How sequence changes at a nanobody interface play out on a lipocalin-like domain

The surface covered here is a run of strands and connecting loops on one face of the target, a lipocalin-like domain-containing protein from a Saprospirales bacterium (the sequence may be one domain of it). One edge is rich in aspartates. The middle is greasy, with two phenylalanines in loops, and a glycine-rich stretch lies alongside. The binder is a nanobody, numbered here sequentially along the chain, not by an antibody scheme. The structures are predictions, and the verdicts on binding are computed from them; nothing was measured.

Target: MFASCGDDTEDCSAGLYGDDCENRLQDLYIGTWSGDDCDGDPYSIVISGGDTAEDIVILNGGLEIQGKATSQTMFDIPTQTLTEPVFQLEVTIVGDGTLLEDGTISFTATVTSAFGGGTCTNIMTKQ

Starting nanobody: QVQLQESGGGLVQAGGSLRLSCAASGNTFSLLLMGWYRQAPGKEREFVAAITRNGKIEYADSVKGRFTISRDNAKNTVYLQMNSLKPEDTAVYYCASPFEPYWGQGTQVTVSS

This is the structural model for those sequences.
Amino acid sequence: MFASCGDDTEDCSAGLYGDDCENRLQDLYIGTWSGDDCDGDPYSIVISGGDTAEDIVILNGGLEIQGKATSQTMFDIPTQTLTEPVFQLEVTIVGDGTLLEDGTISFTATVTSAFGGGTCTNIMTKQ
Amino acid sequence: QVQLQESGGGLVQAGGSLRLSCAASGNTFSLLLMGWYRQAPGKEREFVAAITRNGKIEYADSVKGRFTISRDNAKNTVYLQMNSLKPEDTAVYYCASPFEPYWGQGTQVTVSS
């Protein structure tokens, strides 16, 4: 027996939650987020709304990364391949974020390319 | 995010040498591939050389045998040793990254005849 324990998105159209299905999941994540990268350098991303209430766009280093808010505490970055404009390098990105109780996001991304890659987890604070 | 700072440009006589440096900061992803482009007045920015973090190198045909790209991963610095310079090498040289801000400020190289 599966029970819903206050996750209103299961009762609303995709990406909506709340008693009247008026709250958009994307709105929980939209903003400018700052922290340090895995090398300790200052790092910011901008999250904006995508086409639907669950979609987000993450702007990072000139890349527009498509994401999906999956709950009131999580978003996914589905596996996607992007081509950067300078060297025409293809990069594949996958990741996720978790909105923590203190209002920060734990943001994890794995990047791969023909020349290598890596995985990094960053704690990001909304500005 | 990525910051790129070129240095080492200047005025040199034909046949001379210069060494350009690009100090970079950024995450490991941003530094997997770095290189140099150049732009002469009235011309499009053109590829010069690129180097991967593991040392794989590519050169434009016009500079092969005269220019050497290298990098010091501990310092996140990329170098372009330019030998046997010709007046047609006169340009602003840009350090290049695959991610914004794709280019540094540029350093002028002027080769007099």
């Amino acid at each position: 027996m599966f029970a819903s324990c206050g996750d209103d998105t299961e009762d609303c159209s995709a990406g909506l939650y709340g008693d009247d299905c008026e709250n958009r999941l994307q709105d929980l994540y939209i903003g400018t987020w700052s922290g340090d990268d895995c090398d300790g350098d200052p790092y910011s991303i901008v999250i904006s709304g995508g086409d639907t209430a669950e979609d987000i766009v993450i702007l990072n280093g000139g890349l527009e990364i498509q994401g999906k808010a999956t709950s009131q505490t999580m978003f996914d970055i589905p596996t996607q391949t992007l081509t950067e404009p300078v060297f025409q390098l293809e990069v594949t990105i996958v990741g996720d974020g978790t909105l923590l109780e203190d209002g920060t996001i734990s943001f994890t991304a794995t990047v791969t390319s023909a020349f290598g890659g890596g995985t990094c987890t960053n704690i990001m604070t909304k500005q | 995010q990525v910051q790129l700072q070129e240095s080492g440009g200047g005025l040199v006589q034909a046949g001379g040498s210069l060494r350009l440096s690009c100090a970079a900061s950024g995450n490991t992803f941003s530094l997997l591939l770095m290189g140099w482009y150049r732009q002469a007045p009235g011309k499009e920015r053109e590829f010069v050389a690129a180097i991967t973090r593991n040392g794989k190198i590519e050169y434009a045909d016009s500079v092969k045998g005269r220019f050497t790209i290298s990098r010091d991963n501990a310092k996140n610095t990329v170098y372009l040793q330019m030998n046997s310079l010709k007046p047609e090498d006169t340009a602003v040289y840009y350090c290049a990254s695959p991610f914004e801000p794709y280019w540094g400020q540029g350093t002028q190289v002027t080769v007099s005849s």

In the starting model, CDR1 of the binder ran along the aspartate edge and into the greasy middle. N27 and T28 made backbone H-bonds to the target's D37 and D39, F29 sat on V111, L32 on G116 and L33 on F87. In CDR2, A50 touched F87 and T52 touched F115. In CDR3, A96 and P98 met F87, F99 covered G61 and L63, and E100 paired with G61 backbone to backbone. From the framework, Y37 used its side chain to H-bond the backbone of V86. Each mutant below was built on the working design, meaning the best one so far, and compared with it.

The first mutant carried G26A, N27L and A50D. It was predicted to be strongly deleterious, so the starting design remained the working design. N27 in CDR1 had held D37 through its backbone, G26 sat near the same aspartates, and A50 in CDR2 rested on F87. The mutant gave no reliable placement on the target, so its new contacts can't be read. A likely contributor is A50D, which offers a charge to a greasy phenylalanine.

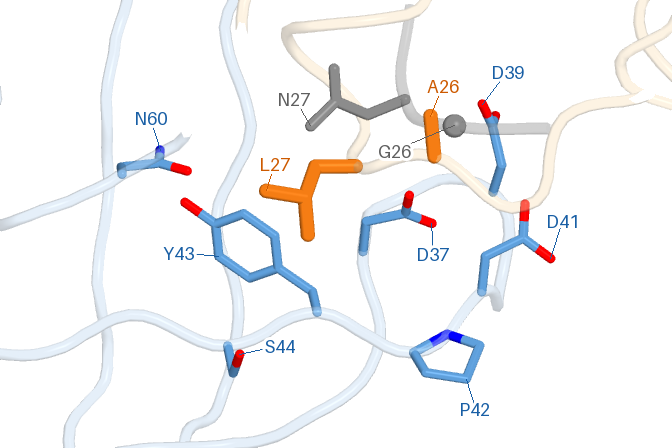
Gray is the old side chain, orange the new one and blue the target, for N27L and G26A near D37, D39, D41 and N60. Dashes in these pictures mark polar contacts in a single prediction; the description keeps to bonds found in a majority of the models.

Next came F29V, L32V and L33S, all in CDR1. The modelled interface deteriorated badly, and the mutations were not kept. The original side chains had covered V111, G116 and F87 respectively, and the prediction no longer settled on a trustworthy arrangement. All three replacements are smaller, and serine is polar too, so lost greasy contact is a reasonable inference.

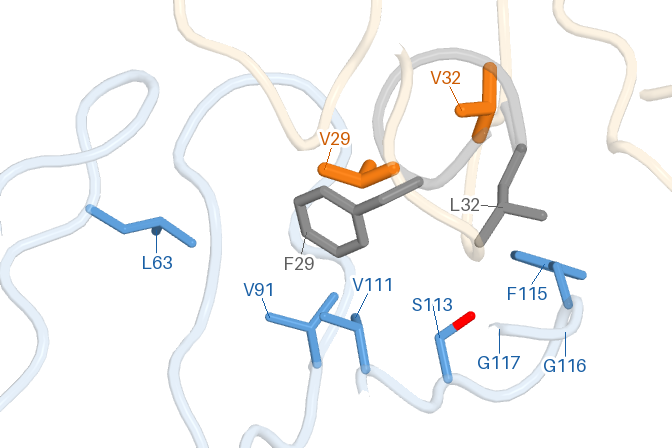
F29V and L32V, with the mutant laid onto the earlier design's pose, near V111, F115, G116 and G117.

The mutant with L32F and M34L in CDR1 and T52A in CDR2 outperformed its parent in silico by a clear margin and became the working design. L32 had touched only G116, whereas F32 reached L89, F115, G116 and G117. Position 34 stayed at the fringe of F87, and A52 kept the contact with F115. Elsewhere, the K56 side chain gained an H-bond to the backbone of A114, and F99 gained a backbone H-bond to E84 and contact with V91. Backbone pairings of Q1 with P42 and of E100 with G61 were lost. The larger aromatic ring at 32 probably helped, though the three mutations were never separated.

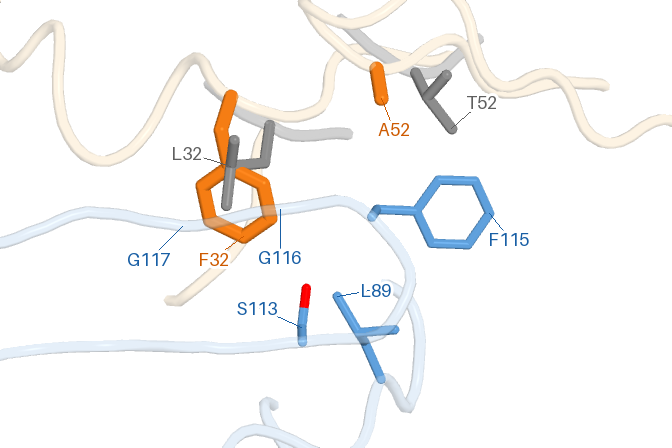
L32F and T52A, with L89, F115, G116 and G117 of the target.

L31K, K56I and F99M were then combined. Predicted affinity was essentially unchanged, and the working design stayed as it was. L31 in CDR1 had made no steady contact, while K31 formed salt bridges with D39 and D41. In CDR2, I56 still touched F115 but lost the side-chain H-bond to A114. In CDR3, F99 had held G62 and E84 through its backbone and covered L63, E84 and V91; M99 met only N60 and G61. The new charge pairing may have been offset by those losses.

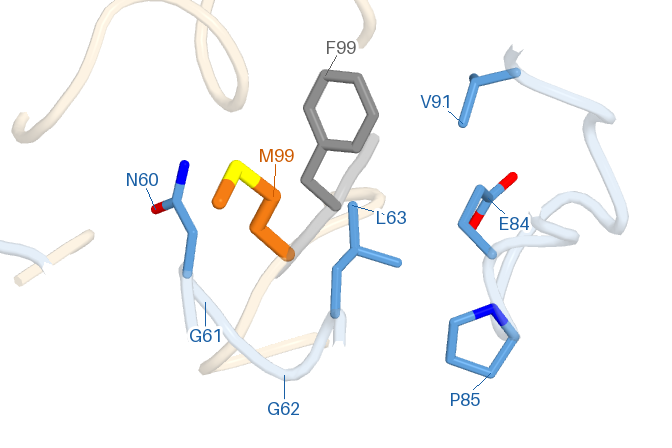
F99M, with N60, G61, G62, L63 and E84 of the target.

The mutant with L33R, L34F and E58G was predicted to be severely damaging, and none of it was carried forward. L33 in CDR1 had sat against F87 and F115, L34 lay at the edge of F87, and E58 in CDR2 touched F115. No dependable binding arrangement came out of the prediction. Arginine is charged and a poor match for two phenylalanines, which makes L33R a plausible suspect.

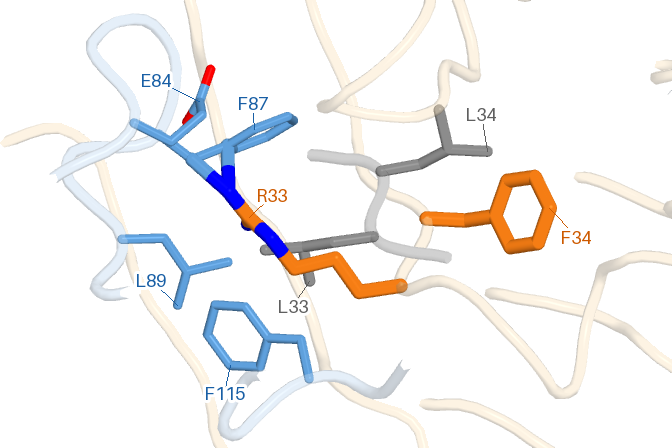
L33R and L34F, with F87, L89 and F115 of the target.

F29Q, F32I and A50L followed. This mutant underperformed heavily in silico, leaving the working design in place. F29 had covered V111 and G118, F32 spanned L89 and the F115 to G117 loop, and A50 sat on F87. The model lost its confident placement. Both CDR1 mutations remove an aromatic ring, and glutamine is polar as well, so weaker greasy contact may be part of the story.

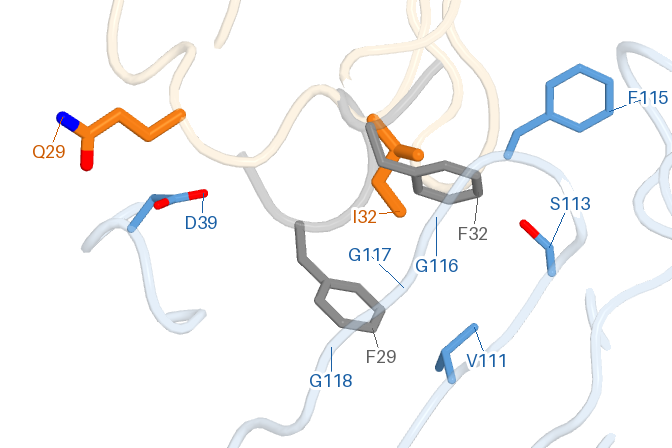
F32I and F29Q, with V111, F115, G116, G117 and G118 of the target.

With G26A and L33I in CDR1 and A96D in CDR3, the predicted affinity fell sharply, and the mutations were dropped. G26 had only skirted D37 and D41, L33 covered F87 and F115, and A96 rested on F87. Where the mutant would sit could not be predicted with any confidence. Isoleucine is close to leucine in size and character, so the charge A96D brings to F87 looks the likelier problem, as an inference.

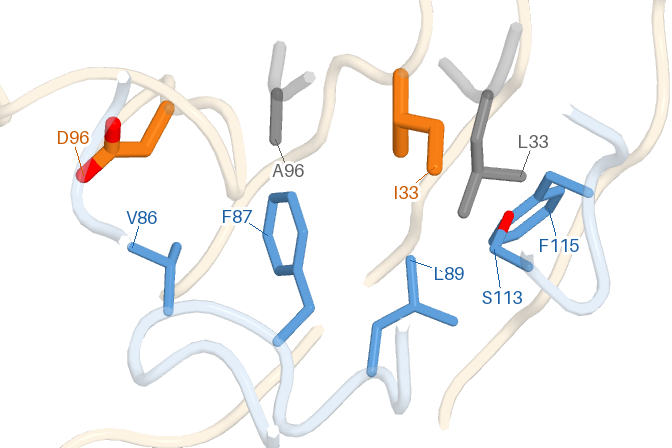
L33I and A96D, with F87, L89 and F115 of the target.

F29L and G35V in CDR1 were tried with P98L in CDR3. The combination was predicted to be highly deleterious, and the working design did not change. F29 had touched V111 and G118, G35 lay near F87, and P98 covered E84 and F87. Again there was no credible pose to inspect. All three new side chains are hydrophobic, so polarity is no explanation, and the contacts don't reveal which one mattered.

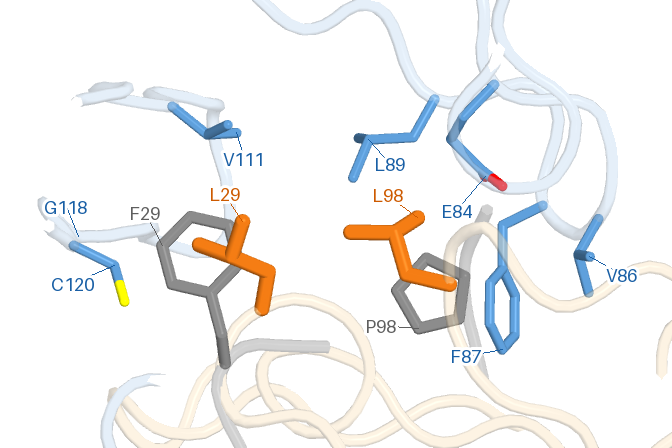
F29L and P98L, with the mutant laid onto the earlier design's pose, near E84, F87, V111 and G118.

N27G, F29Y and L34V, all in CDR1, made up another mutant. It was predicted to be neutral, and the working design was retained. G27 only grazed D37 and D41, Y29 moved off V111 and G118 to the fringe of A109, and V34 stayed near F87. In partial exchange, R53 formed a salt bridge with D39 and E100 regained its backbone pairing with G61, while Q1 lost its H-bond to S44 and F99 its backbone H-bond to E84. Gains and losses seem to have roughly balanced.

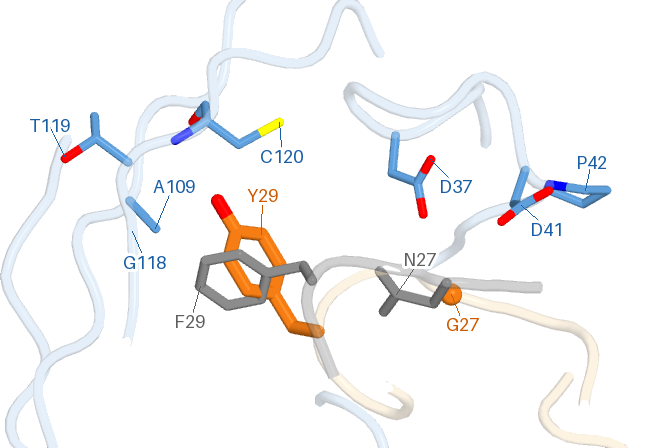
F29Y and N27G, with D37, D41, A109 and G118 of the target.

The mutant with K56S in CDR2 and P98A and E100D in CDR3 was predicted to be damaging, though not drastically so, and was set aside. A98 kept the contacts with E84 and F87, and D100 stayed at the margin of G61 and V86, much like E100. S56 still touched F115 but lost the H-bond from the K56 side chain to the backbone of A114, and Q1 came away from Y43. The shorter side chain at 56 is the most visible difference, so it may account for much of the drop.

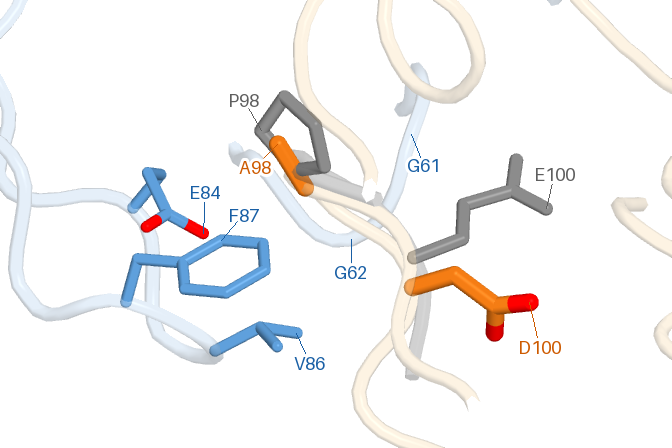
P98A and E100D, with G61, E84, V86 and F87 of the target.

A52S, F99M and E100D came together next. Their predicted effect was strongly deleterious, and nothing was carried over. S52 held on to F115, and D100 gained a backbone pairing with G61. M99 met N60 and L63 but gave up the backbone H-bonds of F99 to G62 and E84, and Q1 lost Y43 and S44. Those losses point the right way, yet they don't fully explain so large a fall.

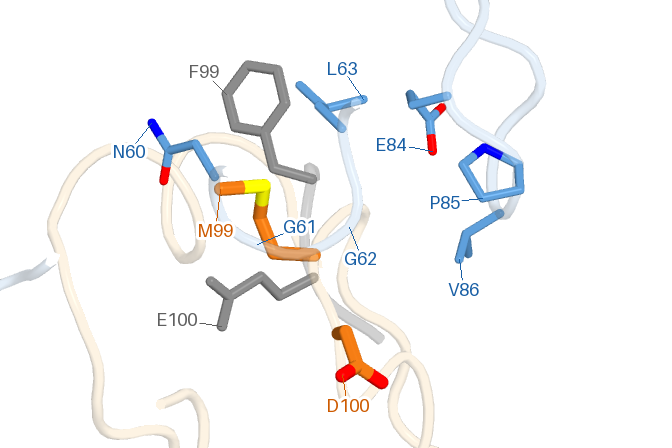
F99M and E100D, with N60, G61, G62, L63 and E84 of the target.

Then F29V in CDR1, K56D in CDR2 and F99Y in CDR3. The modelled interface deteriorated plainly, and the working design stood. V29 kept V111 but not G118. D56 touched F115 without the H-bond to A114, and Y99 covered G61 and L63 while losing E84 and V91. F32 also lost F115 and G116, although Y102 gained P85 and V86. Trading a positive charge for a negative one beside an aspartate-rich target probably didn't help.

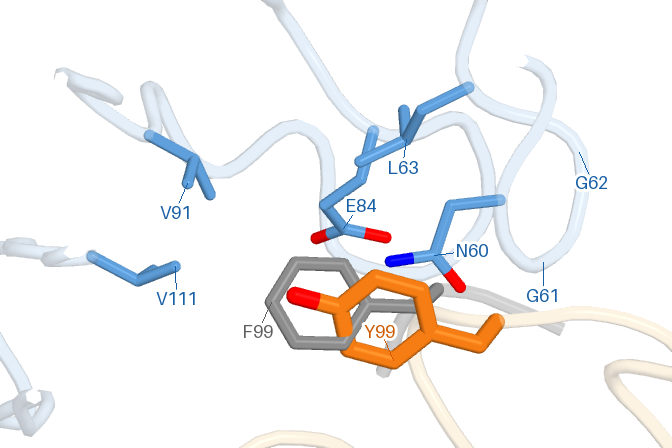
F99Y, with G61, G62, L63, E84 and V91 of the target.

L33M, N54M and P98W enlarged or lengthened side chains in all three CDRs. The mutant was predicted to be far inferior, and the mutations were discarded. M33 covered F87, F115 and also L89, M54 stayed at the edge of F115, and W98 added L89 and V91 to E84 and F87. The whole binder shifted, however: Q1 lost Y43 and S44, and F32 lost L89. The much bulkier tryptophan may have forced that shift, so extra local contact did not mean a better interface.

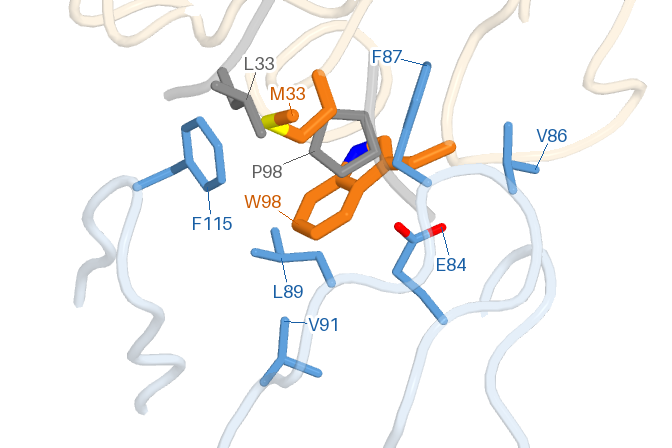
P98W and L33M, with E84, F87, L89, V91 and F115 of the target.

F32H and L33G in CDR1 were paired with S97P in CDR3. In silico this underperformed by a wide margin, so the working design was kept. F32 had covered L89 and the F115 to G117 loop, L33 sat on F87 and F115, and S97 only brushed V86 and F87. No convincing pose was found. Histidine is more polar than phenylalanine and glycine has no side chain, so a weakened greasy core is the simplest inference.

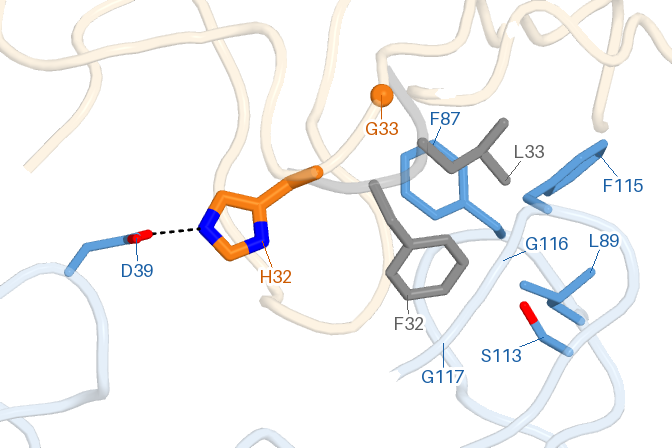
F32H and L33G, with F87, L89, F115, G116 and G117 of the target.

The mutant with F29H, K56L and F99I had one mutation in each CDR. Predicted affinity fell steeply, and the working design was unchanged. At stake were F29 on V111 and G118, the K56 side-chain H-bond to A114, and the backbone H-bonds and greasy contacts of F99. The prediction could not place the binder reliably. Leucine cannot make the H-bond lysine made, and two aromatic rings were lost or made more polar, which together may explain the result.

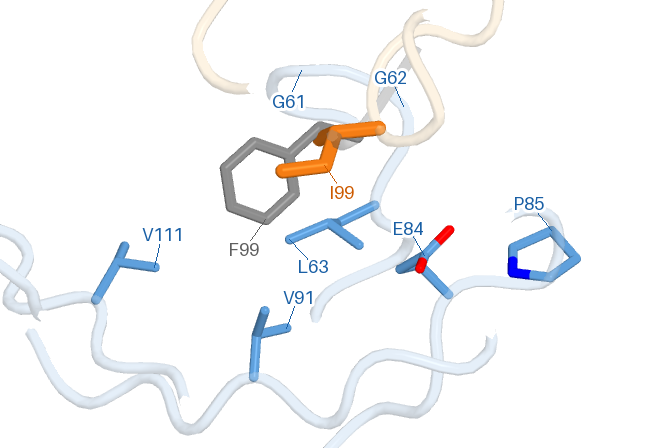
F99I, with G61, G62, L63, E84 and V91 of the target.

F32S, E58F and F99M were assembled next. The set was predicted to be severely deleterious and was not adopted. F32 had been the broad contact over L89 and the F115 to G117 loop, E58 touched F115, and F99 held G62 and E84. The mutant had no dependable placement. Serine is small and polar, so F32S is a natural suspect, though not an isolated one.

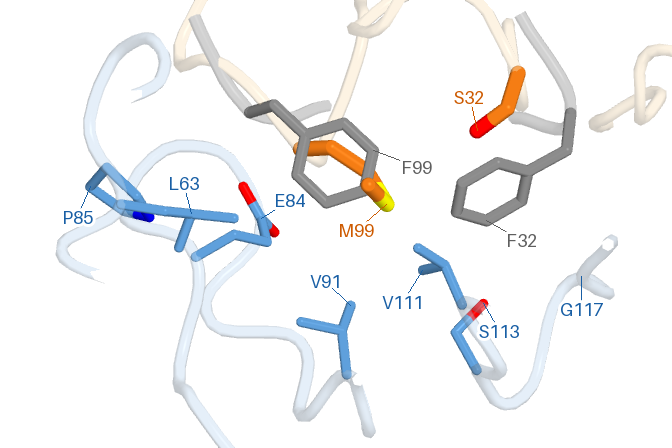
F99M and F32S, with L63, E84, V91 and G117 of the target.

T28I and F29Y in CDR1 were combined with S97N in CDR3. The prediction was strongly unfavorable, and the working design remained. T28 had made H-bonds to D39, one of them through its backbone, F29 covered V111 and G118, and S97 was peripheral. The binder could no longer be positioned with confidence. Isoleucine's side chain can't H-bond, which suits an aspartate poorly and may have contributed.

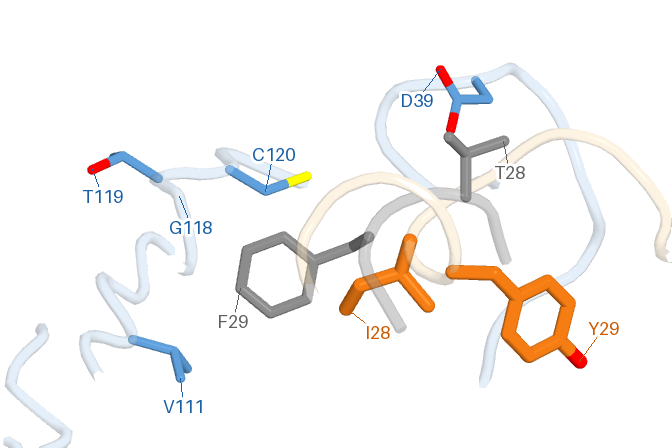
F29Y and T28I, with the mutant laid onto the earlier design's pose, near D39, V111 and G118.

L31K in CDR1 was also tried with P98A and F99M in CDR3. This mutant was predicted to be advantageous, by a clear margin, and became the working design. K31 formed salt bridges with D37, D39 and D41. A98 kept F87 but left E84. M99 this time preserved the backbone H-bonds to G62 and E84 and the contacts with L63 and E84, losing only V91. N27 gained an H-bond to N60, F29 reached C120, and R53 paired with D39. A positive charge facing three aspartates is the clearest likely benefit. The earlier neutral set shared L31K and F99M but had K56I in place of P98A, so keeping K56, adding A98, or both may have made the difference.

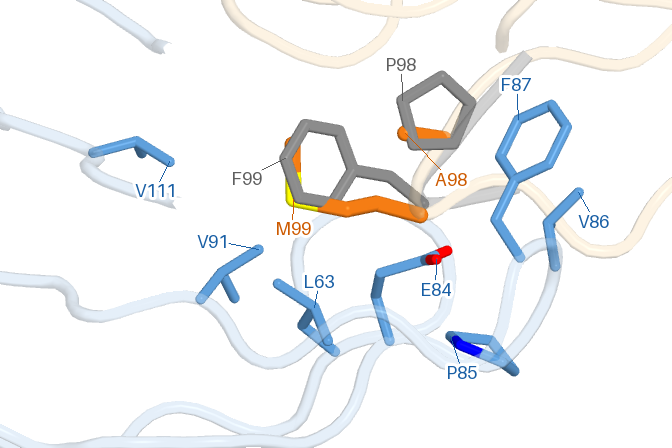
F99M and P98A, with L63, E84, F87 and V91 of the target.

G26R, N27D and Y102N were built on that design. The modelled interface deteriorated clearly, and the mutations were rejected. R26 merely skimmed P42, without pairing with an aspartate. D27 touched Y43 but lost the H-bonds N27 had made to D37 and N60, N102 lost its slight contact with G61, and F29 came off T119. A negative charge at 27, near the target's own aspartates, is a plausible cause.

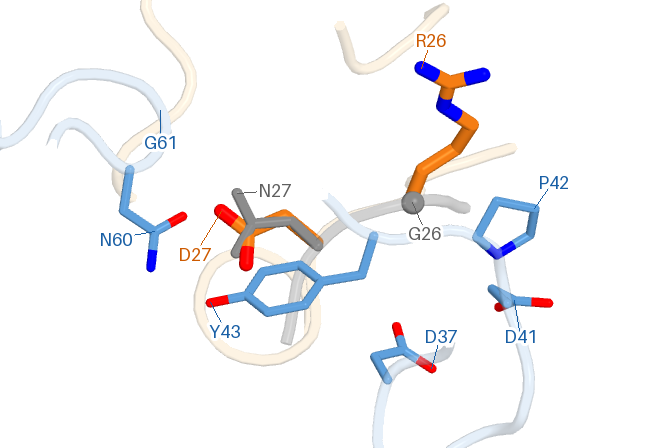
N27D and G26R, with D37, D41, P42, Y43 and N60 of the target.

The overall best was therefore the mutant with L31K, P98A and F99M added to L32F, M34L and T52A, and it was predicted to be far better than the starting design.

Final nanobody: QVQLQESGGGLVQAGGSLRLSCAASGNTFSKFLLGWYRQAPGKEREFVAAIARNGKIEYADSVKGRFTISRDNAKNTVYLQMNSLKPEDTAVYYCASAMEPYWGQGTQVTVSS

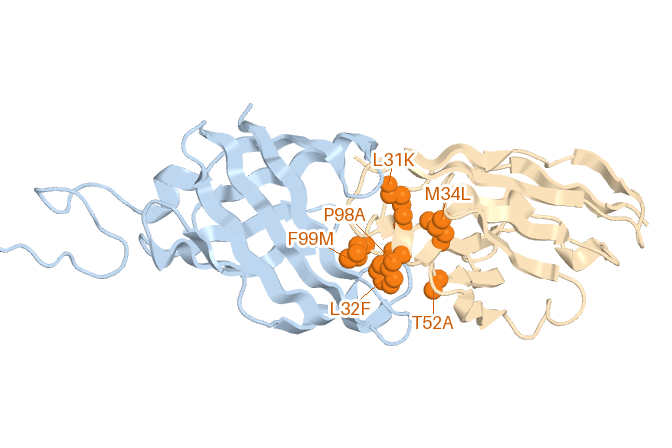
The whole final complex, target pale blue and binder pale orange, with the side chains that differ from the start as orange spheres.

What the predictions favor on this target is a positive charge at one end of CDR1 and a snug greasy core beside it. Position 31 suits lysine, which faces D37, D39 and D41. Position 32 favors phenylalanine over L89 and the F115 to G117 loop; sets with valine, isoleucine, histidine or serine there all did far worse. Position 29 also favors phenylalanine, since no set that replaced it improved, though tyrosine was once part of a neutral one. Leucine at 33 fits F87 and F115, and every set that changed it fell badly, even with similar side chains.

Around F87, small residues look safest: alanine at 50, 96 and 98. Aspartate or leucine at 50, aspartate at 96, and leucine or tryptophan at 98 all appeared in sets that failed heavily. Alanine at 98 appeared in both a better and a worse set, so its own effect is open. Lysine at 56 is worth keeping for its H-bond to the backbone of A114, as sets without it were neutral at best. At 99, methionine worked when the backbone H-bonds to G62 and E84 survived, but its sets ranged from much worse to better, so it depends on its partners. Asparagine at 27 looks preferable to aspartate. The things to avoid are negative charge near the aspartates, charge against the phenylalanines, and bulk where the fit is already close. Because mutations always came in threes, these are leanings rather than proven single effects.